# Mutating a nanobody against prefoldin subunit 1

The starting design was a nanobody lying across a helix and the neighbouring strands of its target, prefoldin subunit 1 from Pichia. Every structure and outcome here was computed rather than measured.

Target sequence: MSDVKQMVMEMQVQLSKHREELQRTLNTIENVSRNNSLIEKSMKDIKNSNEKFVWESVGRAFVKIPITEYEIEMKSKIRDNIESMNNLNKKKHYLETSIKNTMDSLKKVIGTQ

Starting nanobody: QVQLVESGGALVQPGGSLRLSCAASGFTYRIYFSRWYRQAPGKEREWVAGIYHRDGTTKYEDSVKGRFTISRDDARNTVYLQMNSLKPEDTAVYYCAKEVPPRIGEWKDYWGQGTQVTVSS

Predicted structure:
């Protein structure tokens, strides 16, 4: 009796922890994807403007920088964001699988009672 | 706390040399970009040079190419601007800025207080 009850409680705690972590992972994926979309829109708007320089927000200041250097910076940020999203998607898959397996195991334990 | 402190600004004659330093403290080890900017009296703050810390790539504004060199010393957590063949038009307050990613998909910039460079007879 106490061994089965303890096992069920441990599965429920693990499930709760993994669901919270999955939600944080999903929120981070969404934020990174939106950041990339904003970067892409910014570069498109600048390309359409025929300007040679942009005013970049650096902290709380605006500074003048050539568009060519701005584009290099933005492309590097997009690349880093893509690498991060690949790692987050692997974590998402792991958590989804772990949650499913824990739920299936819990179902079996409860069903034999 | 994160701090950037510039030093090395001075009065120098035309043709002279100076080395500016930007010492960082309280930063994470992952600095993304370091850049030097300058602001002459009555003018906008403008980019001068940059270094991308991932691969060491350096870039320079056209008017300083061949005269200025940006470099880094990771052991001292310091970025330098070696300025040779200085001209009166290089007179400005020089600012160091560093960009770090404190979280995935987020970028934050830090500024130093600036150091005055004056090129005059």

Residues are numbered sequentially along each chain, without an antibody numbering scheme.

The nanobody's binding loops, or CDRs, faced a highly charged helix. Binder R35 formed a salt bridge with target E73, binder R30 with target D80, and binder R54 with target D80 and E83. Binder Y32 lay against target S76, K77 and D80, while binder E99 and W107 also met target K77. Framework residues Y37, E44, R45, W47 and W111 covered the target's strands, including the hydrophobic W55, V58 and V63.

Each variant was made from, and compared with, the best design so far, called the template.

## 1. E99L/G105A

E99L/G105A was predicted to improve binding and became the template. Both mutations lay in CDR3. Binder E99 had paired with target K77 but sat near the like-charged target E73, whereas leucine only grazed them. Alanine at 105 turned glancing contacts with target V32 and N35 into packing, and binder R35 gained a salt bridge to target E56. Less repulsion, a snugger fit or both may explain the gain.

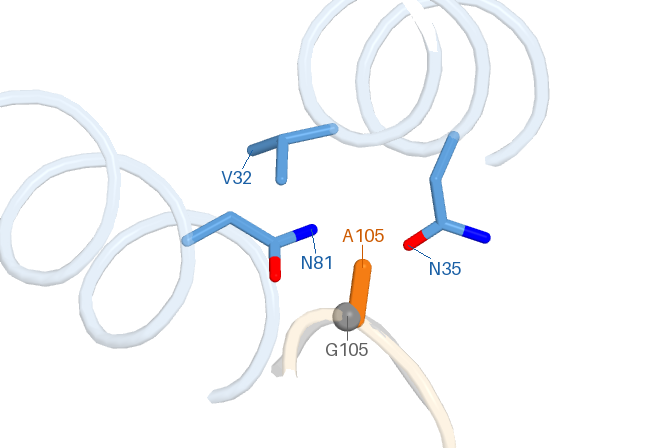
G105A near target V32, N35 and N81, with the old side chain gray, the new one orange and target residues blue. Each close-up shows one of several predicted models, with close polar atoms joined by dashes; only those that persist from model to model count as bonds in the text.

## 2. Y32Q/W107E/D109S

Y32Q/W107E/D109S scored far below the template. In CDR1, Y32 had hydrogen-bonded to the backbone of target S76 and K77. In CDR3, W107 had rested on target K77, and D109 on target V58. The variant could not be placed reliably, so its contacts are unknown. Losing two aromatic rings and bringing glutamate toward an acidic helix are plausible causes.

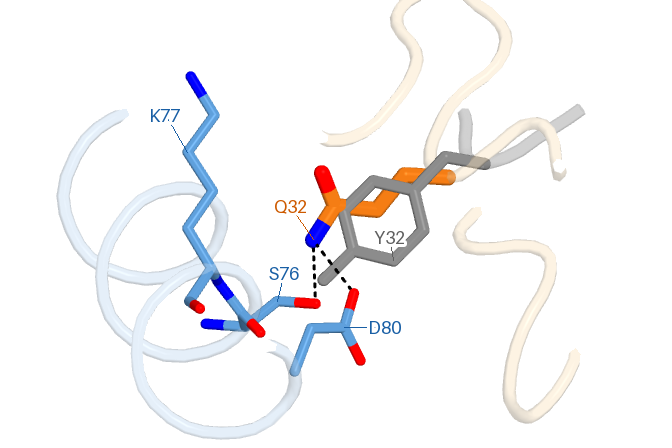
Y32Q with target S76, K77 and D80.

## 3. Y32K/R54N

Y32K/R54N left predicted binding about the same, and the template stayed. In CDR2, asparagine gave up R54's salt bridges to target D80 and E83. Lysine at 32 lost the tyrosine's packing and backbone hydrogen bonds, but paired with target D80 and hydrogen-bonded to target S76. One positive charge may have stood in for the other.

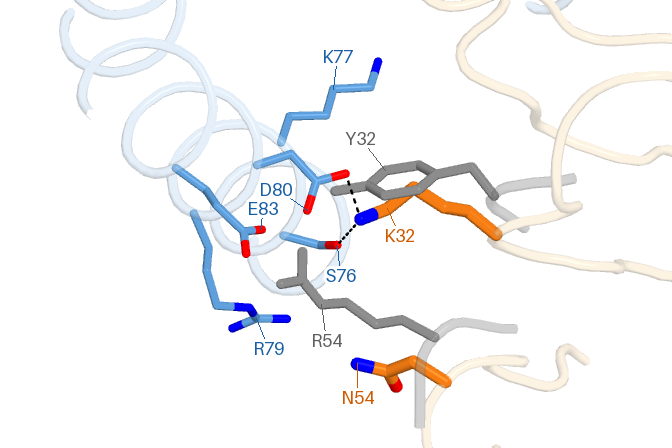
Y32K/R54N with target S76, K77, R79, D80 and E83.

## 4. L99Y/A105G

With L99Y/A105G, the modelled interaction got much weaker, and no dependable pose emerged. Binder L99 had lightly touched target E73 and K77, while binder A105 had nestled against target V32 and N35. Since the starting design accommodated glycine at 105, the bulky tyrosine is the likelier culprit, though it was not tested alone.

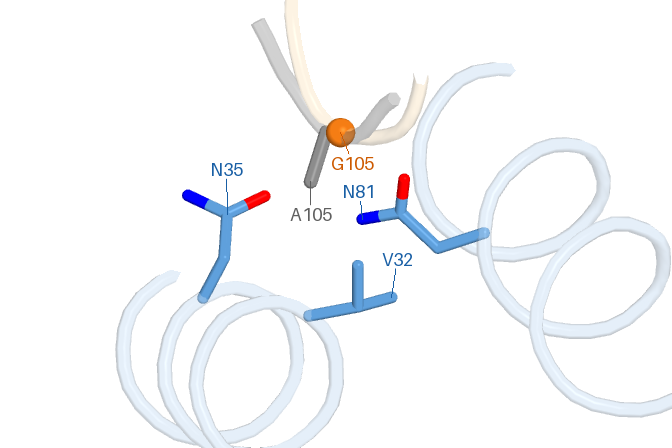
A105G with target V32, N35 and N81.

## 5. R30K/Y32L/F33L

R30K/Y32L/F33L outperformed the template by a wide margin in silico, and all three CDR1 mutations were carried forward. Binder L32 sat against target S76 and K77 without the tyrosine's hydrogen bonds, and binder L33 kept the phenylalanine's contact with target E73. Neither residue at 30 engaged the target consistently.

Nearby, binder Y52 gained packing and a backbone hydrogen bond with target E73, although some framework and CDR3 contacts disappeared. The smaller leucines may have let the loops settle better on the helix, but no single mutation can take the credit.

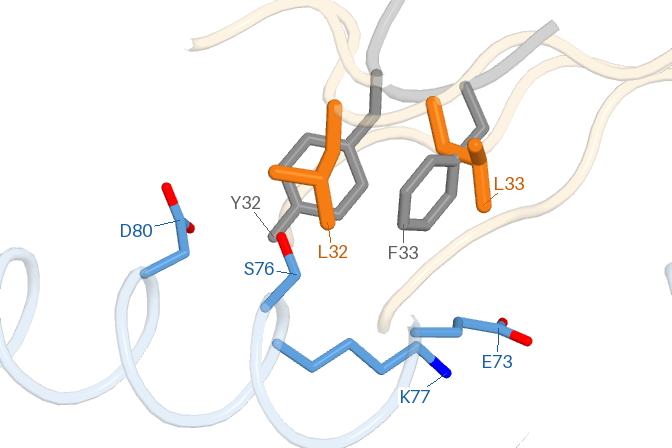
Y32L/F33L with target E73, S76, K77 and D80.

## 6. Y52N/R54H/A97K

Y52N/R54H/A97K was predicted to impair binding severely. Asparagine at 52 lost the tyrosine's contacts with target E69, I72, E73 and S76, and histidine at 54 lost the salt bridges to target D80 and E83. At the base of CDR3, K97 formed salt bridges with target E56 and E73, but binder R35 lost its own to target E56. The new charge pairs apparently could not offset the other changes.

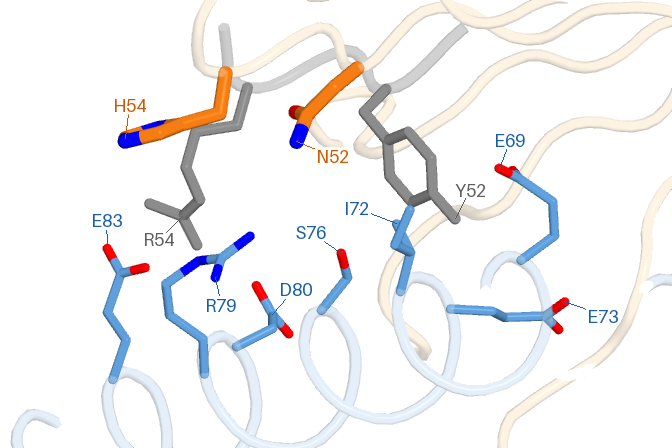
Y52N/R54H with target E69, I72, E73, S76, R79, D80 and E83.

## 7. P102T/R103G

P102T/R103G scored above the template and replaced it. In CDR3, P102 had only brushed target N81, and R103 target T28; neither replacement held a lasting contact. Elsewhere, binder K30 gained a salt bridge to target E83, binder L32 shifted from target K77 to D80, and binder R35 hydrogen-bonded to the backbone of target E69. The benefit was perhaps indirect, with a more flexible loop letting the nanobody reseat itself.

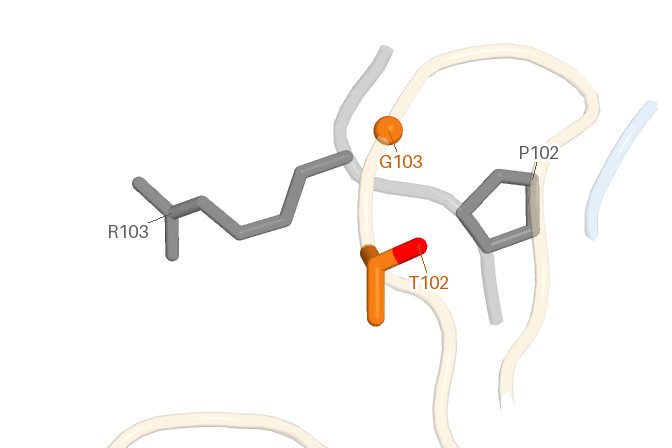
P102T/R103G, with the old binder laid onto the new pose and no target residue close enough to draw.

## 8. Y52A/P101A

Y52A/P101A performed on a par with the template in silico and was not kept. Alanine at 52 still reached target I72 but no longer target S76, while alanine at 101 loosened the proline's contact with target D80. Binder R35 lost some contacts, and binder D55 gained a salt bridge to target R79, so gains and losses may have balanced.

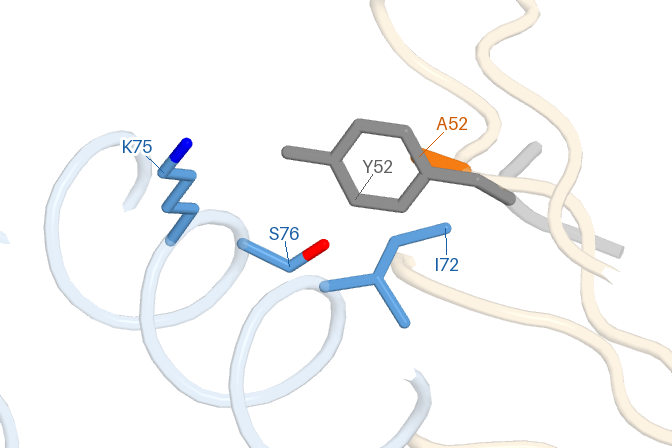
Y52A with target I72, K75 and S76.

## 9. R35S/P101Y

R35S/P101Y underperformed badly in silico, leaving no trustworthy pose. Binder R35 had formed salt bridges with target E56, E69 and E73, an acidic cluster that a short, neutral serine could neither span nor counterbalance. That loss is an appealing explanation, but tyrosine might also have crowded the spot where binder P101 met target D80.

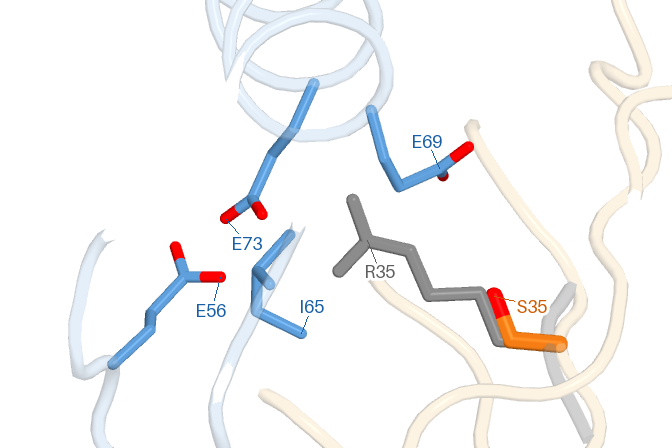
R35S with target E56, I65, E69 and E73, the variant laid onto the earlier design's pose.

## 10. I31V/P101A

The modelled interaction was essentially unchanged by I31V/P101A, so the template stood. Neither isoleucine nor valine at CDR1 position 31 made a persistent target contact. Alanine at 101 again only skimmed target D80, suggesting that the proline's packing there contributed little.

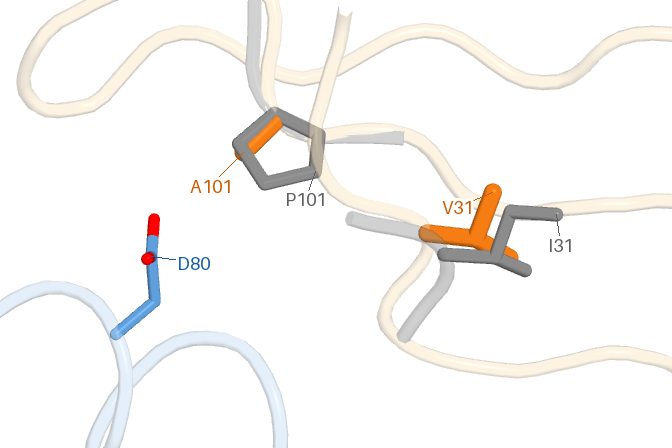
I31V/P101A with target D80.

## 11. L32Y/W107Y/D109T

L32Y/W107Y/D109T fell far below the template in predicted binding. Binder W107 had lain against target N35, K77 and N81 and hydrogen-bonded to target D80; the smaller tyrosine kept only target K77. Threonine at 109 preserved the contact with target V58. Tyrosine at 32 recovered its hydrogen bonds to target S76 and K77, while binder K30 lost its pairing with target E83. The missing indole ring, the added bulk at 32 or both could be responsible.

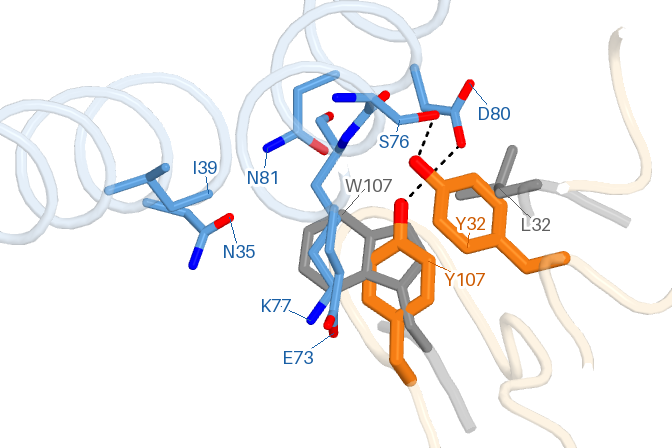
W107Y/L32Y with target N35, I39, E73, S76, K77, D80 and N81.

## 12. I31V/Y52A/P101A

I31V/Y52A/P101A scored level with the template and was set aside. As before, binder A52 retained target I72 but lost target S76, binder A101 hardly reached target D80, and position 31 stayed unengaged. Trimming all three together suggested that none of the original side chains was essential.

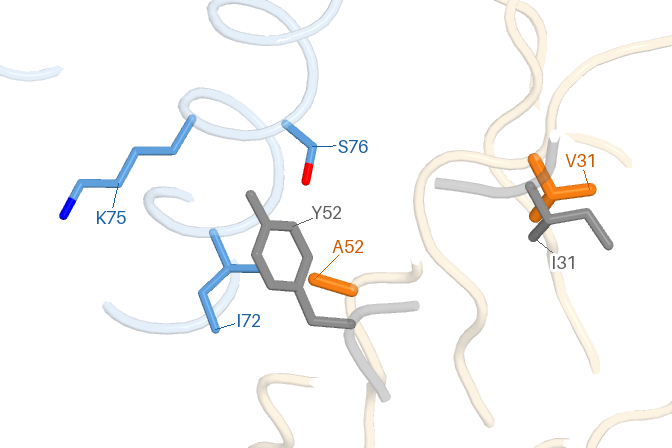
Y52A/I31V with target I72, K75 and S76.

## 13. Y52A/K108Y

Y52A/K108Y made no clear difference to predicted binding and was not adopted. CDR3 position 108 had no stable target contact as lysine or tyrosine. Alanine at 52 again lost target S76, while binder L33 reached target I72 and binder D55 paired with target R79. These neighbours may have compensated for the missing ring.

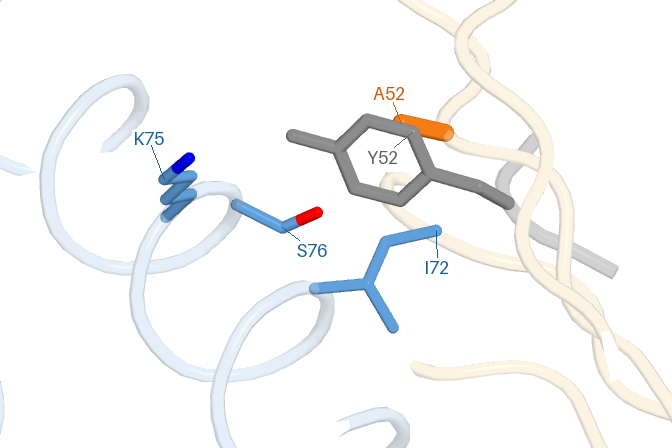
Y52A beside target I72, K75 and S76.

## 14. L32Y/L33I/A97V

The modelled interaction got far weaker with L32Y/L33I/A97V. Binder L32 had rested against target S76 and D80, whereas tyrosine here only grazed the serine. Isoleucine at 33 kept the contact with target E73, and valine at 97 just reached target V58. Binder K30 lost its salt bridge to target E83, and binder R35 lost some of its hold on target E69 and E73. Added bulk may have displaced CDR1.

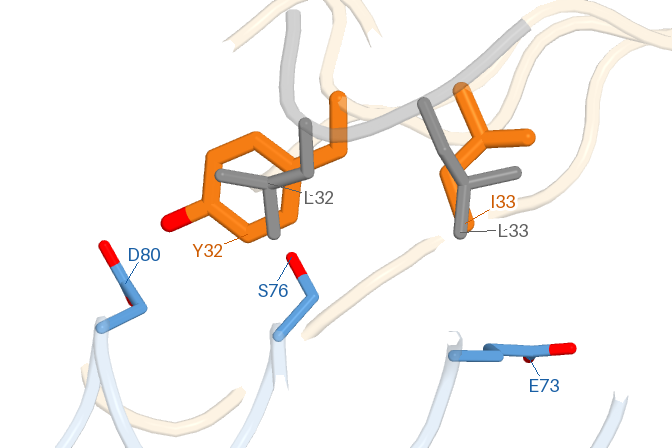
L32Y/L33I with target E73, S76 and D80.

## 15. K30R/D109S

K30R/D109S roughly matched the template in silico and did not replace it. Arginine at 30 reproduced the lysine's salt bridges with target D80 and E83, suggesting that either positive side chain would serve. Serine at 109 lost the contact with target V58 but also removed a negative charge near target E73, possibly an even trade.

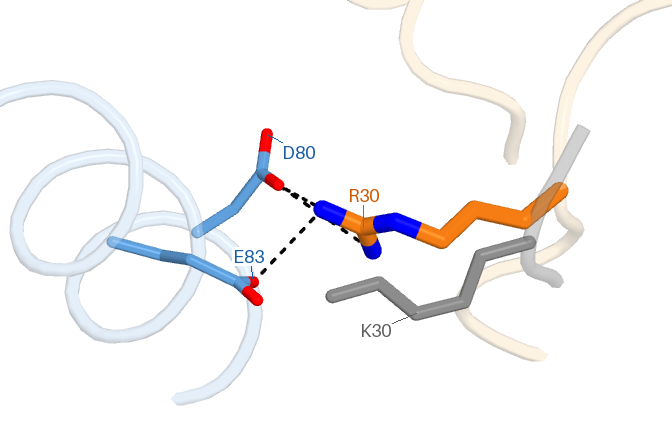
K30R with target D80 and E83.

## 16. K30R/L33G/P101G

Predicted binding held about steady with K30R/L33G/P101G, leaving the template in place. Binder R30 paired with target D80 but not E83. Glycine at 33 gave up the contact with target E73, and glycine at 101 the one with target D80. New packing by binder L99 against target E73, and by binder Y52 against target E69, may have made up the difference.

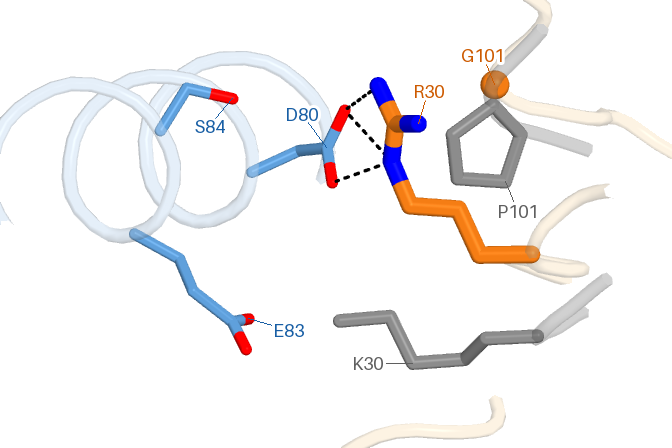
K30R/P101G with target D80, E83 and S84.

## 17. L33I/D109S

L33I/D109S scored about the same as the template and was not carried forward. Isoleucine at 33 met target E73 as leucine had, and serine at 109 this time stayed against target V58. Tolerance of this pair points toward the accompanying mutations as the trouble in variants 2 and 14.

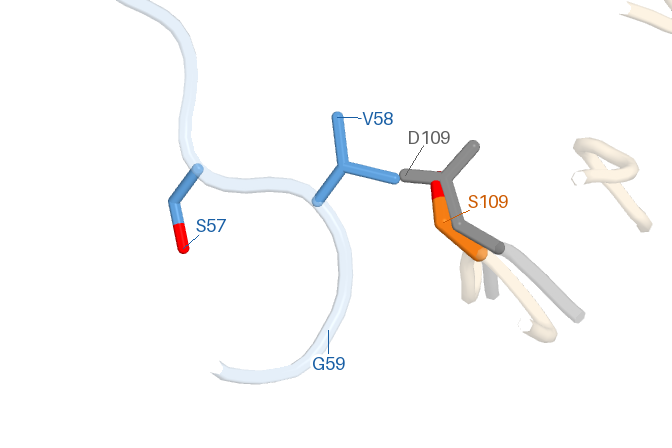
D109S with target S57, V58 and G59.

## What this target wants from a binder

The best design was variant 7, which scored far above the starting nanobody and carried R30K/Y32L/F33L/E99L/P102T/R103G/G105A.

Final nanobody: QVQLVESGGALVQPGGSLRLSCAASGFTYKILLSRWYRQAPGKEREWVAGIYHRDGTTKYEDSVKGRFTISRDDARNTVYLQMNSLKPEDTAVYYCAKLVPTGIAEWKDYWGQGTQVTVSS

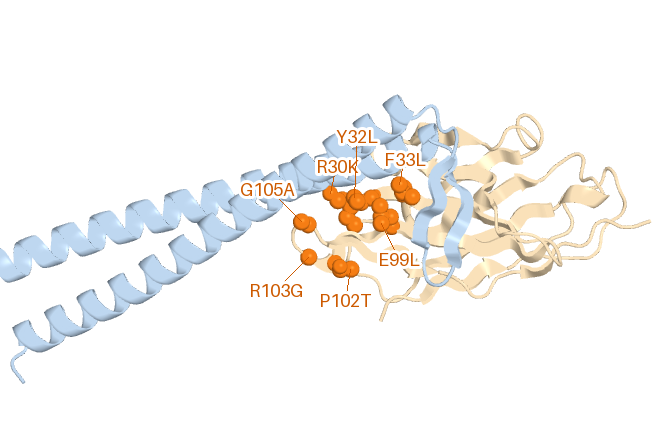
The final complex, with the target pale blue, the binder pale orange and side chains that differ from the start as orange spheres.

The predictions favor positive side chains facing the target's acidic patches: arginine at binder position 35 for target E56, E69 and E73, and lysine or arginine at 30 for target D80 and E83. They also favor tryptophan at 107, whose broad ring spanned target N35, K77 and N81. Every variant lacking binder R35 or W107 fared much worse, although neither was mutated alone.

Around these positions, the predictions favor modest nonpolar side chains on the binder: leucine at 32 and 99, and alanine at 105. Threonine and glycine at 102 and 103 helped as a pair. Framework residues Y37, E44, R45, W47 and W111 still covered the target's strands in the final design, but were never varied. Binder positions 31, 33, 52, 101, 108 and 109 each tolerated some substitution.

The mutations to be wary of all appeared in combinations with large predicted losses: replacing R35 or W107, putting tyrosine at 99 or back at 32, and stripping the contacts at 52 and 54 while adding lysine at 97. New hydrogen bonds and salt bridges appeared even in some of those variants, so a gained contact should be judged alongside what the rest of the interface gave up.